# Minibinder mutations against translation initiation factor IF-2

The starting design is a 64-residue, three-helix minibinder lying across a largely acidic surface of translation initiation factor IF-2 from Actinomycetes. All structures and changes in binding described here come from computation, not experiment.

Target sequence, possibly a single domain: MTIRPTAAWRAEAARHADSGTPYTPQLLAATDSVLGAYEAEAADLGGTASDEAVLAAVRRVVLALNDIDAEHGAYCTIEREDLCEYIDTVLSERGVDVVALAARHGMDGDDIAGEWRDW

Starting binder: MSEKWQLYRKIDDEFRDFLREKFKENGLPPSKAYGRVKEAIKKFSEENQEIVRAYLALLRLVLQ

Predicted starting complex, target first:
Amino acid sequence: MTIRPTAAWRAEAARHADSGTPYTPQLLAATDSVLGAYEAEAADLGGTASDEAVLAAVRRVVLALNDIDAEHGAYCTIEREDLCEYIDTVLSERGVDVVALAARHGMDGDDIAGEWRDW
Amino acid sequence: MSEKWQLYRKIDDEFRDFLREKFKENGLPPSKAYGRVKEAIKKFSEENQEIVRAYLALLRLVLQ
């Protein structure tokens, strides 16, 4: 199924445990908690979910990630790219046509998270 | 922070400065400078797309 970007970050941290890594256990746990909540919201959605409900779920996860980055300062370009792609993939797997939704709202179909992202 | 992670962040800072500059040149919103680079690649010149790919490859190489 969908694999969280934190899986790769955890593997990287394990490979470099002695050399230091920005992927601390605290960052990984916080990010996983936020993504888990988003996954649960998305599970209650489907291809027939209202645009408002979908965008609210995206807004909530993005604002939560803003808070994590404000505390940890750990999301660089690769991490941001992977998180944004994951957010879209979770919706697509639930039957949401993200491109069509973005088009209806004048949003960038490749970056609907960008509406609220500070990271 | 290790030397590896200092290099990673330094390269990432230079990359984000590059993206911000090219966003302006291509009429893209400046607020997207830190967003999805895959979209930015589609609208950039071929030369600048290669530079974006080079930055992404370099960042991933540093992580190895």

On binder helix 1, Trp5 rests against target Thr21, Pro22 and Tyr23, while Tyr8 and Asp12 hydrogen-bond to target Glu79 and Thr77, respectively. In the following loop, Arg36 pairs with target Glu81 and Asp88. Leu59 and Arg60 of helix 3 cover target Ile78. Each round mutates the template, the best design so far, and is compared with it.

## Round 1: p.Leu63Lys

The p.Leu63Lys mutation is predicted to be advantageous and enters the template. Leucine only grazes the target from the end of helix 3, whereas lysine forms salt bridges with target Glu12 and Glu79 and hydrogen-bonds to target Tyr23. This charge matching probably outweighs losses elsewhere, including binder Lys4's bridge to target Glu12.

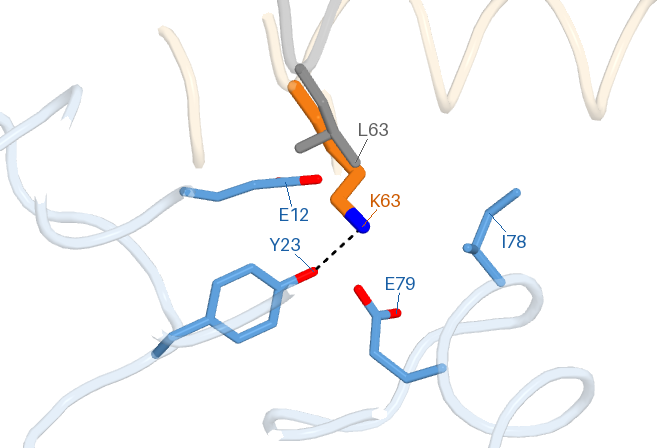
The p.Leu63Lys site, with the old side chain gray, the new one orange, and target Glu12, Tyr23, Ile78 and Glu79 blue. These views use one predicted model apiece and draw its polar contacts as dashes; a bond that most other predictions lack is treated as absent in the text.

## Round 2: p.Arg9Val, p.Arg16Ala, p.Val37Lys, p.Gln64Met

This combination ranks worse than the template. Binder Arg9 and Arg16 give up hydrogen bonds to the target backbone at Gly73 and Tyr75, and position 37 loses hold of target Glu81. None of the new residues makes a lasting contact, so the cost may be shared.

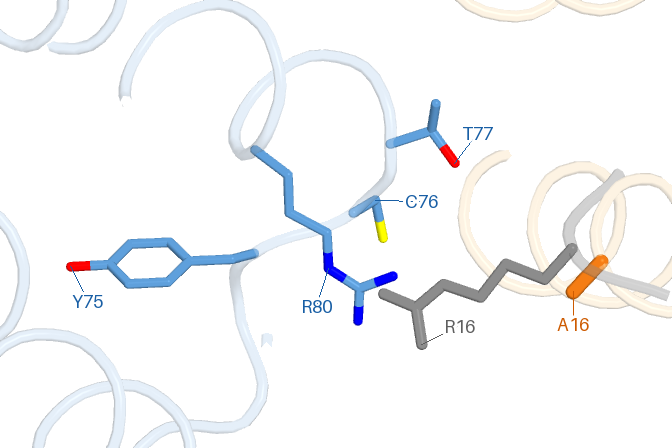
The p.Arg16Ala site beside target Tyr75, Cys76, Thr77 and Arg80.

## Round 3: p.Ala33Ser, p.Leu56Lys, p.Leu59Glu

The predicted effect is strongly negative, and the binder cannot be placed reliably. In the template, Ala33 and Leu56 only skim the target, but Leu59 lies against target Ile78. A carboxylate at that hydrophobic contact is a plausible, unproven cause.

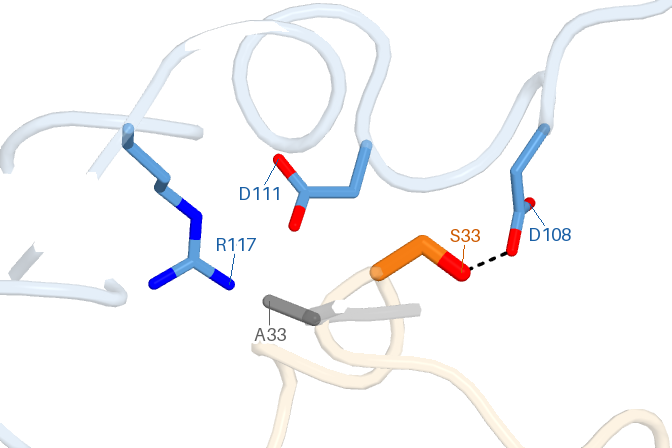
The p.Ala33Ser site near target Asp108, Asp111 and Arg117.

## Round 4: p.Val37Met

Methionine at binder position 37 is predicted to be tolerated, ranking about level with the template, which keeps valine. Either side chain leans on target Glu81 from the start of helix 2. The backbone hydrogen bond to that glutamate disappears, as does binder Lys43's bridge to target Asp108, with little apparent net cost.

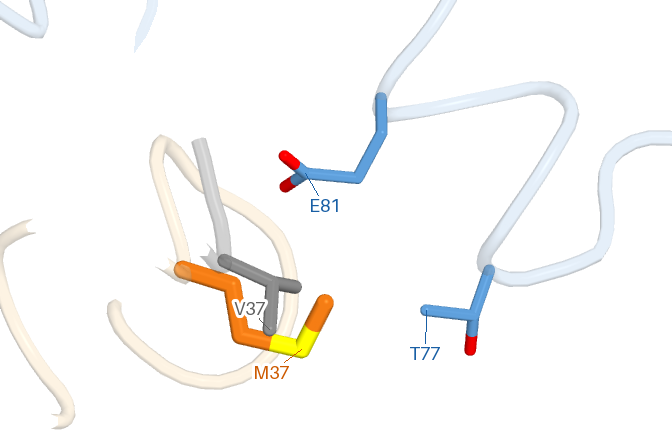
The p.Val37Met site with target Thr77 and Glu81.

## Round 5: p.Trp5Leu, p.Arg9Ala, p.Leu56Ser

Together these mutations are predicted to be severely damaging, leaving no dependable bound arrangement. They remove the Trp5 ring that covers target Pro22 and the Arg9 side chain that bonds to target Gly73. Helix 1 may lose its footing, although the polar serine could also unsettle helix 3.

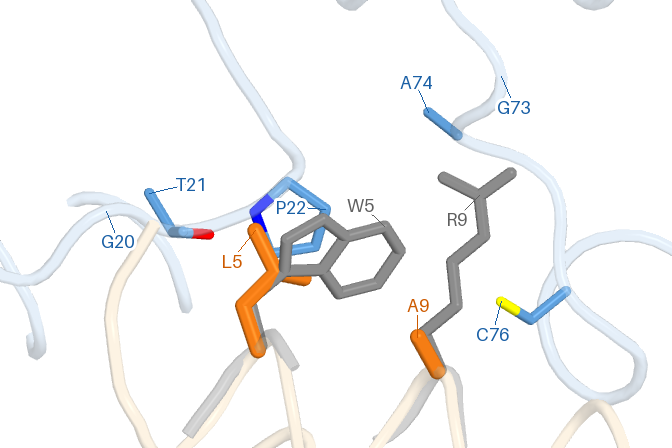
The p.Trp5Leu and p.Arg9Ala mutations laid onto the template's pose, near target Pro22, Gly73 and Cys76.

## Round 6: p.Arg9Asn, p.Phe15His, p.Arg16Tyr, p.Ala33Ser

The variant ranks worse. Binder His15 preserves phenylalanine's contact with target Thr77 and adds a hydrogen bond, but Asn9 and Tyr16 do not replace the arginines' bonds to the target backbone. The binder also shifts, and its Val37 leaves target Glu81. These losses seem to exceed the gains.

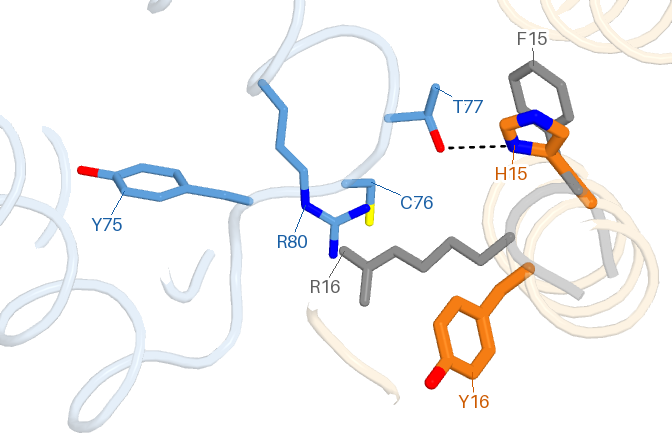
The p.Arg16Tyr and p.Phe15His sites with target Tyr75, Thr77 and Arg80.

## Round 7: p.Tyr34Phe, p.Arg36Met, p.Leu56Ala, p.Lys63Tyr

This set ranks far worse and yields no trustworthy placement. In the template, Lys63 bridges to target Glu12 and Glu79, and Arg36 lies along target Cys84 and Glu85. Stripping positive charge from beside these acidic patches is a likely explanation, though no mutation is tested alone.

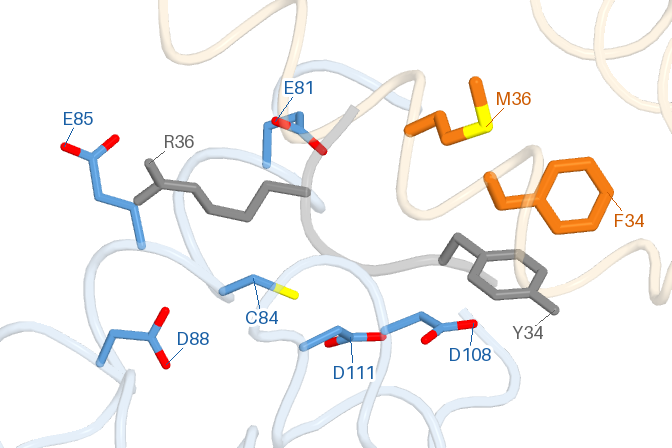
The p.Tyr34Phe and p.Arg36Met mutations laid onto the template's pose, near target Cys84, Glu85 and Asp108.

## Round 8: p.Arg16Leu, p.Tyr34Leu, p.Leu56Tyr

Here the predicted effect is negative. Binder Tyr56 gains contact with target Ile78 and a hydrogen bond to target Glu81. However, Leu16 cannot make arginine's bond to the backbone of target Tyr75, and Leu34 loses tyrosine's contact with target Asp108. The gain on helix 3 apparently fails to compensate.

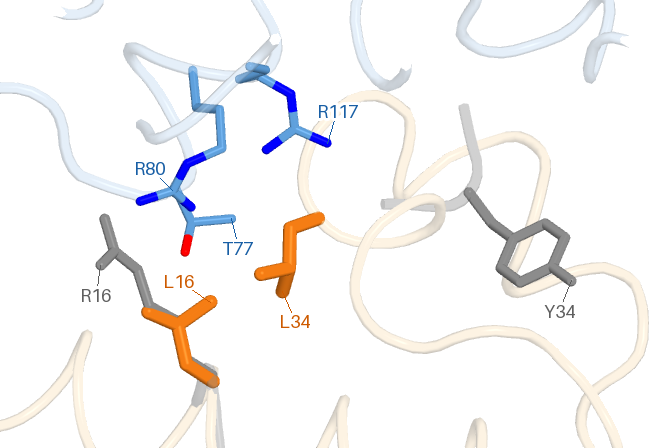
The p.Tyr34Leu and p.Arg16Leu sites near target Thr77, Arg80 and Arg117, with the old binder laid onto the new pose.

## Round 9: p.Phe15Ile, p.Lys43Arg, p.Leu59Tyr

These changes are predicted to be highly damaging, and no credible complex emerges. The template's Phe15 and Leu59 sit on neighbouring target residues, Thr77 and Ile78, so reshaping both may spoil the fit. Arginine at binder position 43 retains the charge facing target Asp108, making it a less obvious suspect.

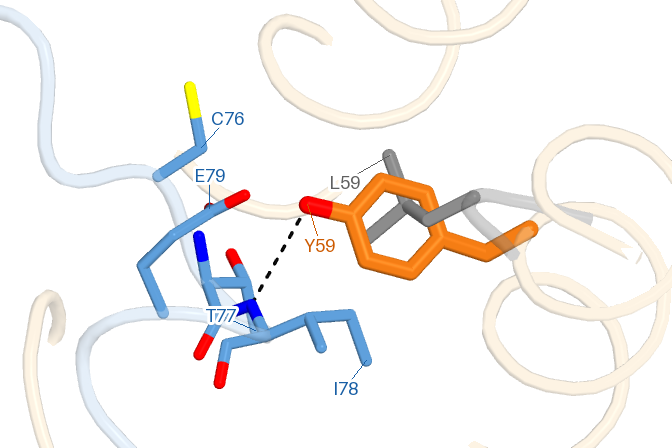
The p.Leu59Tyr site beside target Thr77, Ile78 and Glu79.

## Round 10: p.Ala33Val, p.Tyr34Arg, p.Lys63Asn

The resulting design ranks worse. Binder Arg34 engages target Arg117, Asp118 and Trp119, while Val33 finds no stable partner. Asn63 keeps the hydrogen bond to target Tyr23 but, being neutral, forfeits the salt bridges to target Glu12 and Glu79. Round 1 suggests that this loss contributes.

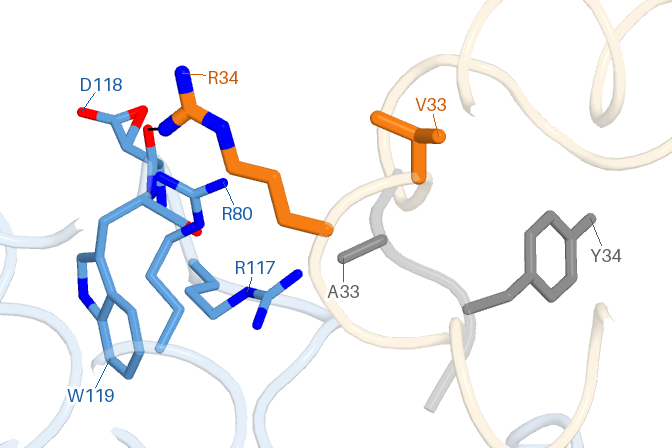
The p.Tyr34Arg and p.Ala33Val sites near target Arg117, Asp118 and Trp119, with the old binder laid onto the new pose.

## Round 11: p.Ser31Arg, p.Tyr34Pro, p.Val62Ile

The predicted effect is strongly positive, and all three mutations join the template. Where serine makes no regular contact, binder Arg31 bridges to target Asp111 and bonds to the backbone of target Gly114. Pro34 trades tyrosine's contact with target Asp108 for packing against target Arg80 and a backbone hydrogen bond to target Arg117.

Binder Ala33 also settles against target Arg117, Asp118 and Trp119, perhaps because proline stiffens the loop in a suitable shape. Position 62 stays off the interface.

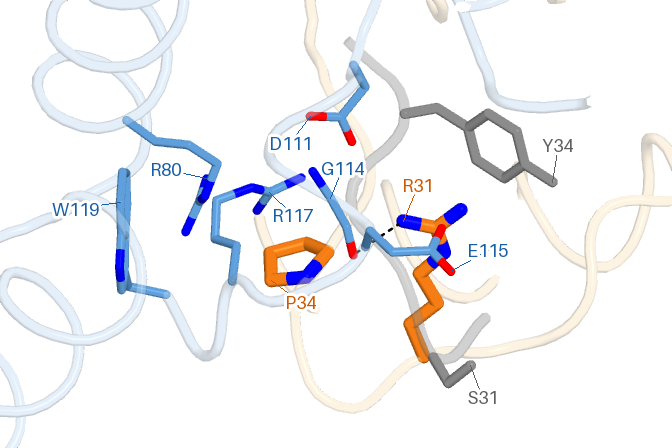
The p.Tyr34Pro and p.Ser31Arg sites near target Arg80, Asp111, Gly114 and Arg117, with the old binder laid onto the new pose.

## Round 12: p.Arg31Ser, p.Ala33Tyr, p.Pro34Tyr, p.Asn48Asp

Against the updated template, this variant ranks far worse. Reverting binder positions 31 and 34 erases their new interactions, and Arg36 loses its bridge to target Glu81. Tyr33 merely brushes target Arg117, suggesting that its ring cannot fit where alanine does. Position 48 makes no persistent contact in either form.

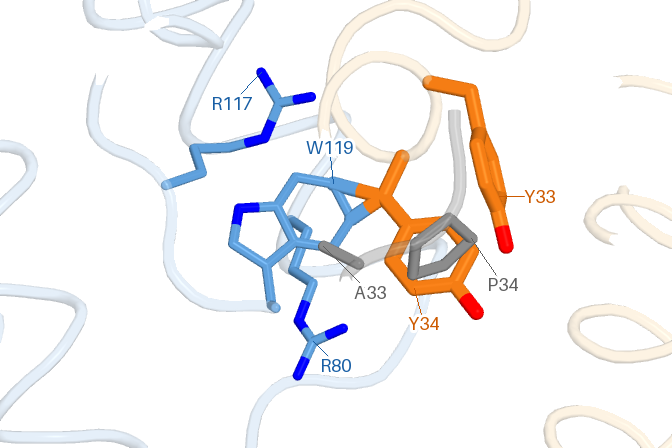
The p.Pro34Tyr and p.Ala33Tyr sites near target Arg80, Arg117 and Trp119, with the old binder laid onto the new pose.

## Round 13: p.Arg9Phe, p.Phe23Tyr, p.Ala33Gly, p.Val37Ala

This group is predicted to be advantageous, and all four mutations carry forward. Binder Phe9 exchanges arginine's hydrogen bond to target Gly73 for nonpolar contact with target Pro22 and Cys76. Gly33 replaces alanine's packing with a backbone-to-backbone bond to target Arg117, and nearby Arg31 gains a bridge to target Glu115.

Ala37 holds target Glu81 just as valine does, while binder Tyr23 scarcely reaches the target. Positions 9 and 33 look the likeliest contributors, but their effects cannot be separated.

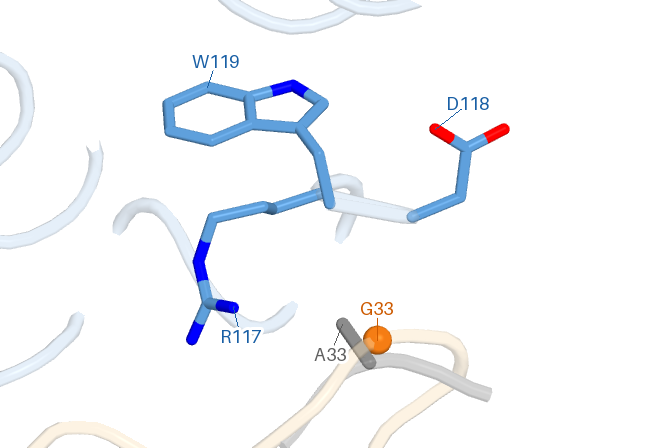
The p.Ala33Gly site against target Arg117, Asp118 and Trp119.

## Round 14: p.Met1Val, p.Tyr8Met, p.Ala37Lys

A large negative effect is predicted. Binder Met8 loses tyrosine's hold on target Cys76 and Glu79, Lys37 leaves target Glu81, and Arg31 parts from target Asp111. With both helix 1 and the loop disturbed, Val1's new contact with target Gly20 and Pro22 appears insufficient.

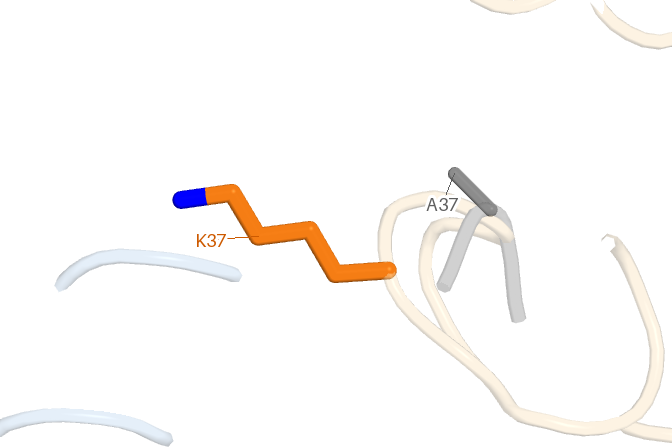
The p.Ala37Lys site, with the old binder laid onto the new pose and no target residue near enough to draw.

## Round 15: p.Lys38Gln

The p.Lys38Gln mutation is predicted to be tolerated, with essentially no change in rank, and the template retains lysine. Glutamine drops the salt bridges to target Glu85 and Asp110 but keeps the backbone hydrogen bond to target Glu81. Those bridges may add little, as is common for ion pairs competing with water.

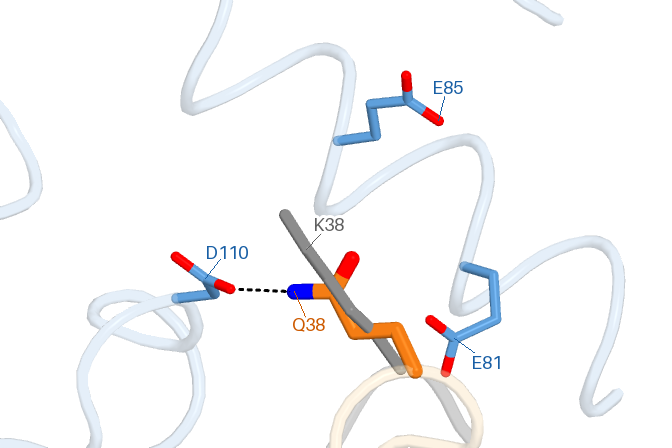
The p.Lys38Gln site with target Glu81, Glu85 and Asp110.

## Round 16: p.Arg36His

On its own, p.Arg36His ranks far worse. The loop arginine bridges to target Glu81 and Asp111, bonds to the backbone of target Asp110, and lies along target Arg80 and Cys84. Histidine instead hydrogen-bonds to target Asp111 and Arg117. Shorter and mostly neutral, it probably lacks the reach and charge to span this acidic site.

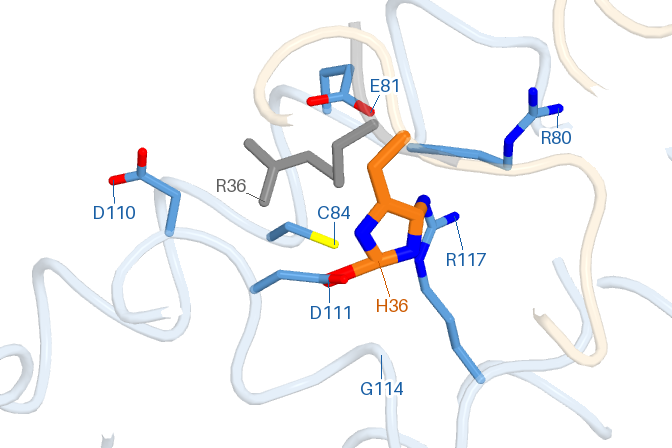
The p.Arg36His site among target Glu81, Asp110, Asp111 and Arg117.

## Round 17: p.Gly35Phe, p.Arg36Lys, p.Ala37Gly

The trio is predicted to be very damaging. Binder Lys36 keeps arginine's packing yet lacks its salt bridges to target Glu81 and Asp111, hinting that the broad guanidinium group matters beyond its charge. Phe35 remains marginal to the interface, and Gly37 retains only its backbone bond to target Glu81. Removing one glycine and adding another could also alter the loop's shape.

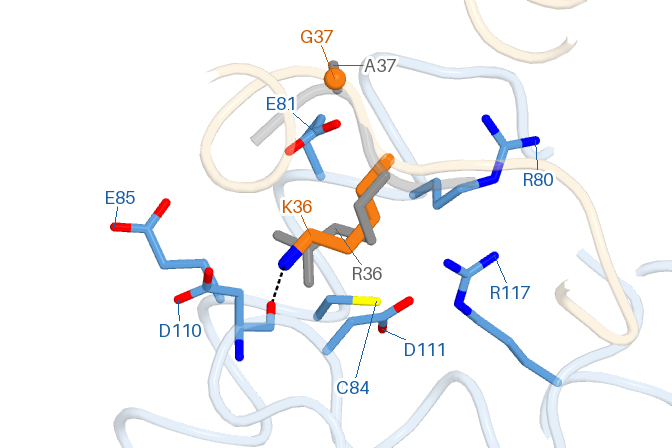
The p.Arg36Lys and p.Ala37Gly sites with target Glu81, Cys84, Asp110 and Asp111.

## Round 18: p.Tyr8Val

With p.Tyr8Val, the design ranks far worse. Tyrosine lays its ring on target Cys76 and extends its hydroxyl to target Glu79, while the short valine hardly reaches the former and cannot bond to the latter. Distant Arg31 and Arg36 also lose contacts, so Tyr8 may help seat the whole binder.

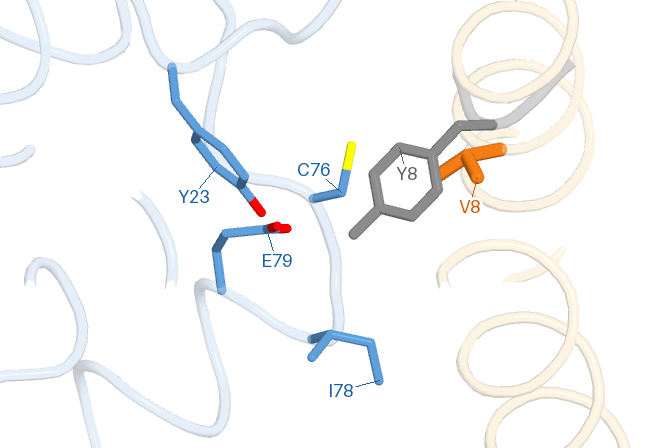
The p.Tyr8Val site with target Tyr23, Cys76, Ile78 and Glu79.

## The final design

The best design overall is the template from round 13, which ranks far better than the start and has a confidently predicted interface. It carries p.Arg9Phe, p.Phe23Tyr, p.Ser31Arg, p.Ala33Gly, p.Tyr34Pro, p.Val37Ala, p.Val62Ile and p.Leu63Lys.

Final binder: MSEKWQLYFKIDDEFRDFLREKYKENGLPPRKGPGRAKEAIKKFSEENQEIVRAYLALLRLIKQ

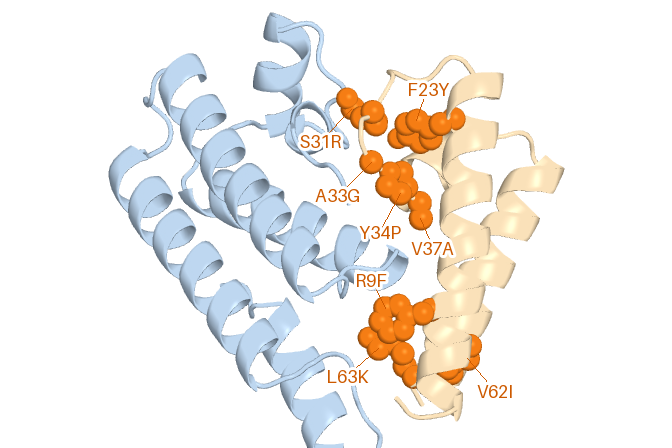
The final complex, with the target pale blue, the binder pale orange, and side chains that differ from the start as orange spheres.

## What this target wants from a binder

The predictions most clearly favor three binder residues, each supported by a single mutation: Tyr8 against target Cys76 and Glu79, Arg36 between target Glu81 and Asp111, and Lys63 beside target Tyr23 and Glu79.

On the less direct evidence of combined mutations, they favor a binder loop with Arg31 facing target Asp111 and Glu115, a small residue at 33, and proline at 34. They also favor aromatic rings at binder positions 5, 9 and 15 over target Pro22, Cys76 and Thr77, and Leu59 on target Ile78. Binder position 37 accepts valine, methionine or alanine, and position 38 can do without its charge.

The predictions argue against a short aliphatic residue at binder position 8 and against replacing Arg36. More tentatively, they disfavor lysine at 37, bulk at 33, a neutral residue at 63, and glutamate or tyrosine at 59. Positive charge appears useful on this acidic surface only where its geometry suits particular carboxylates.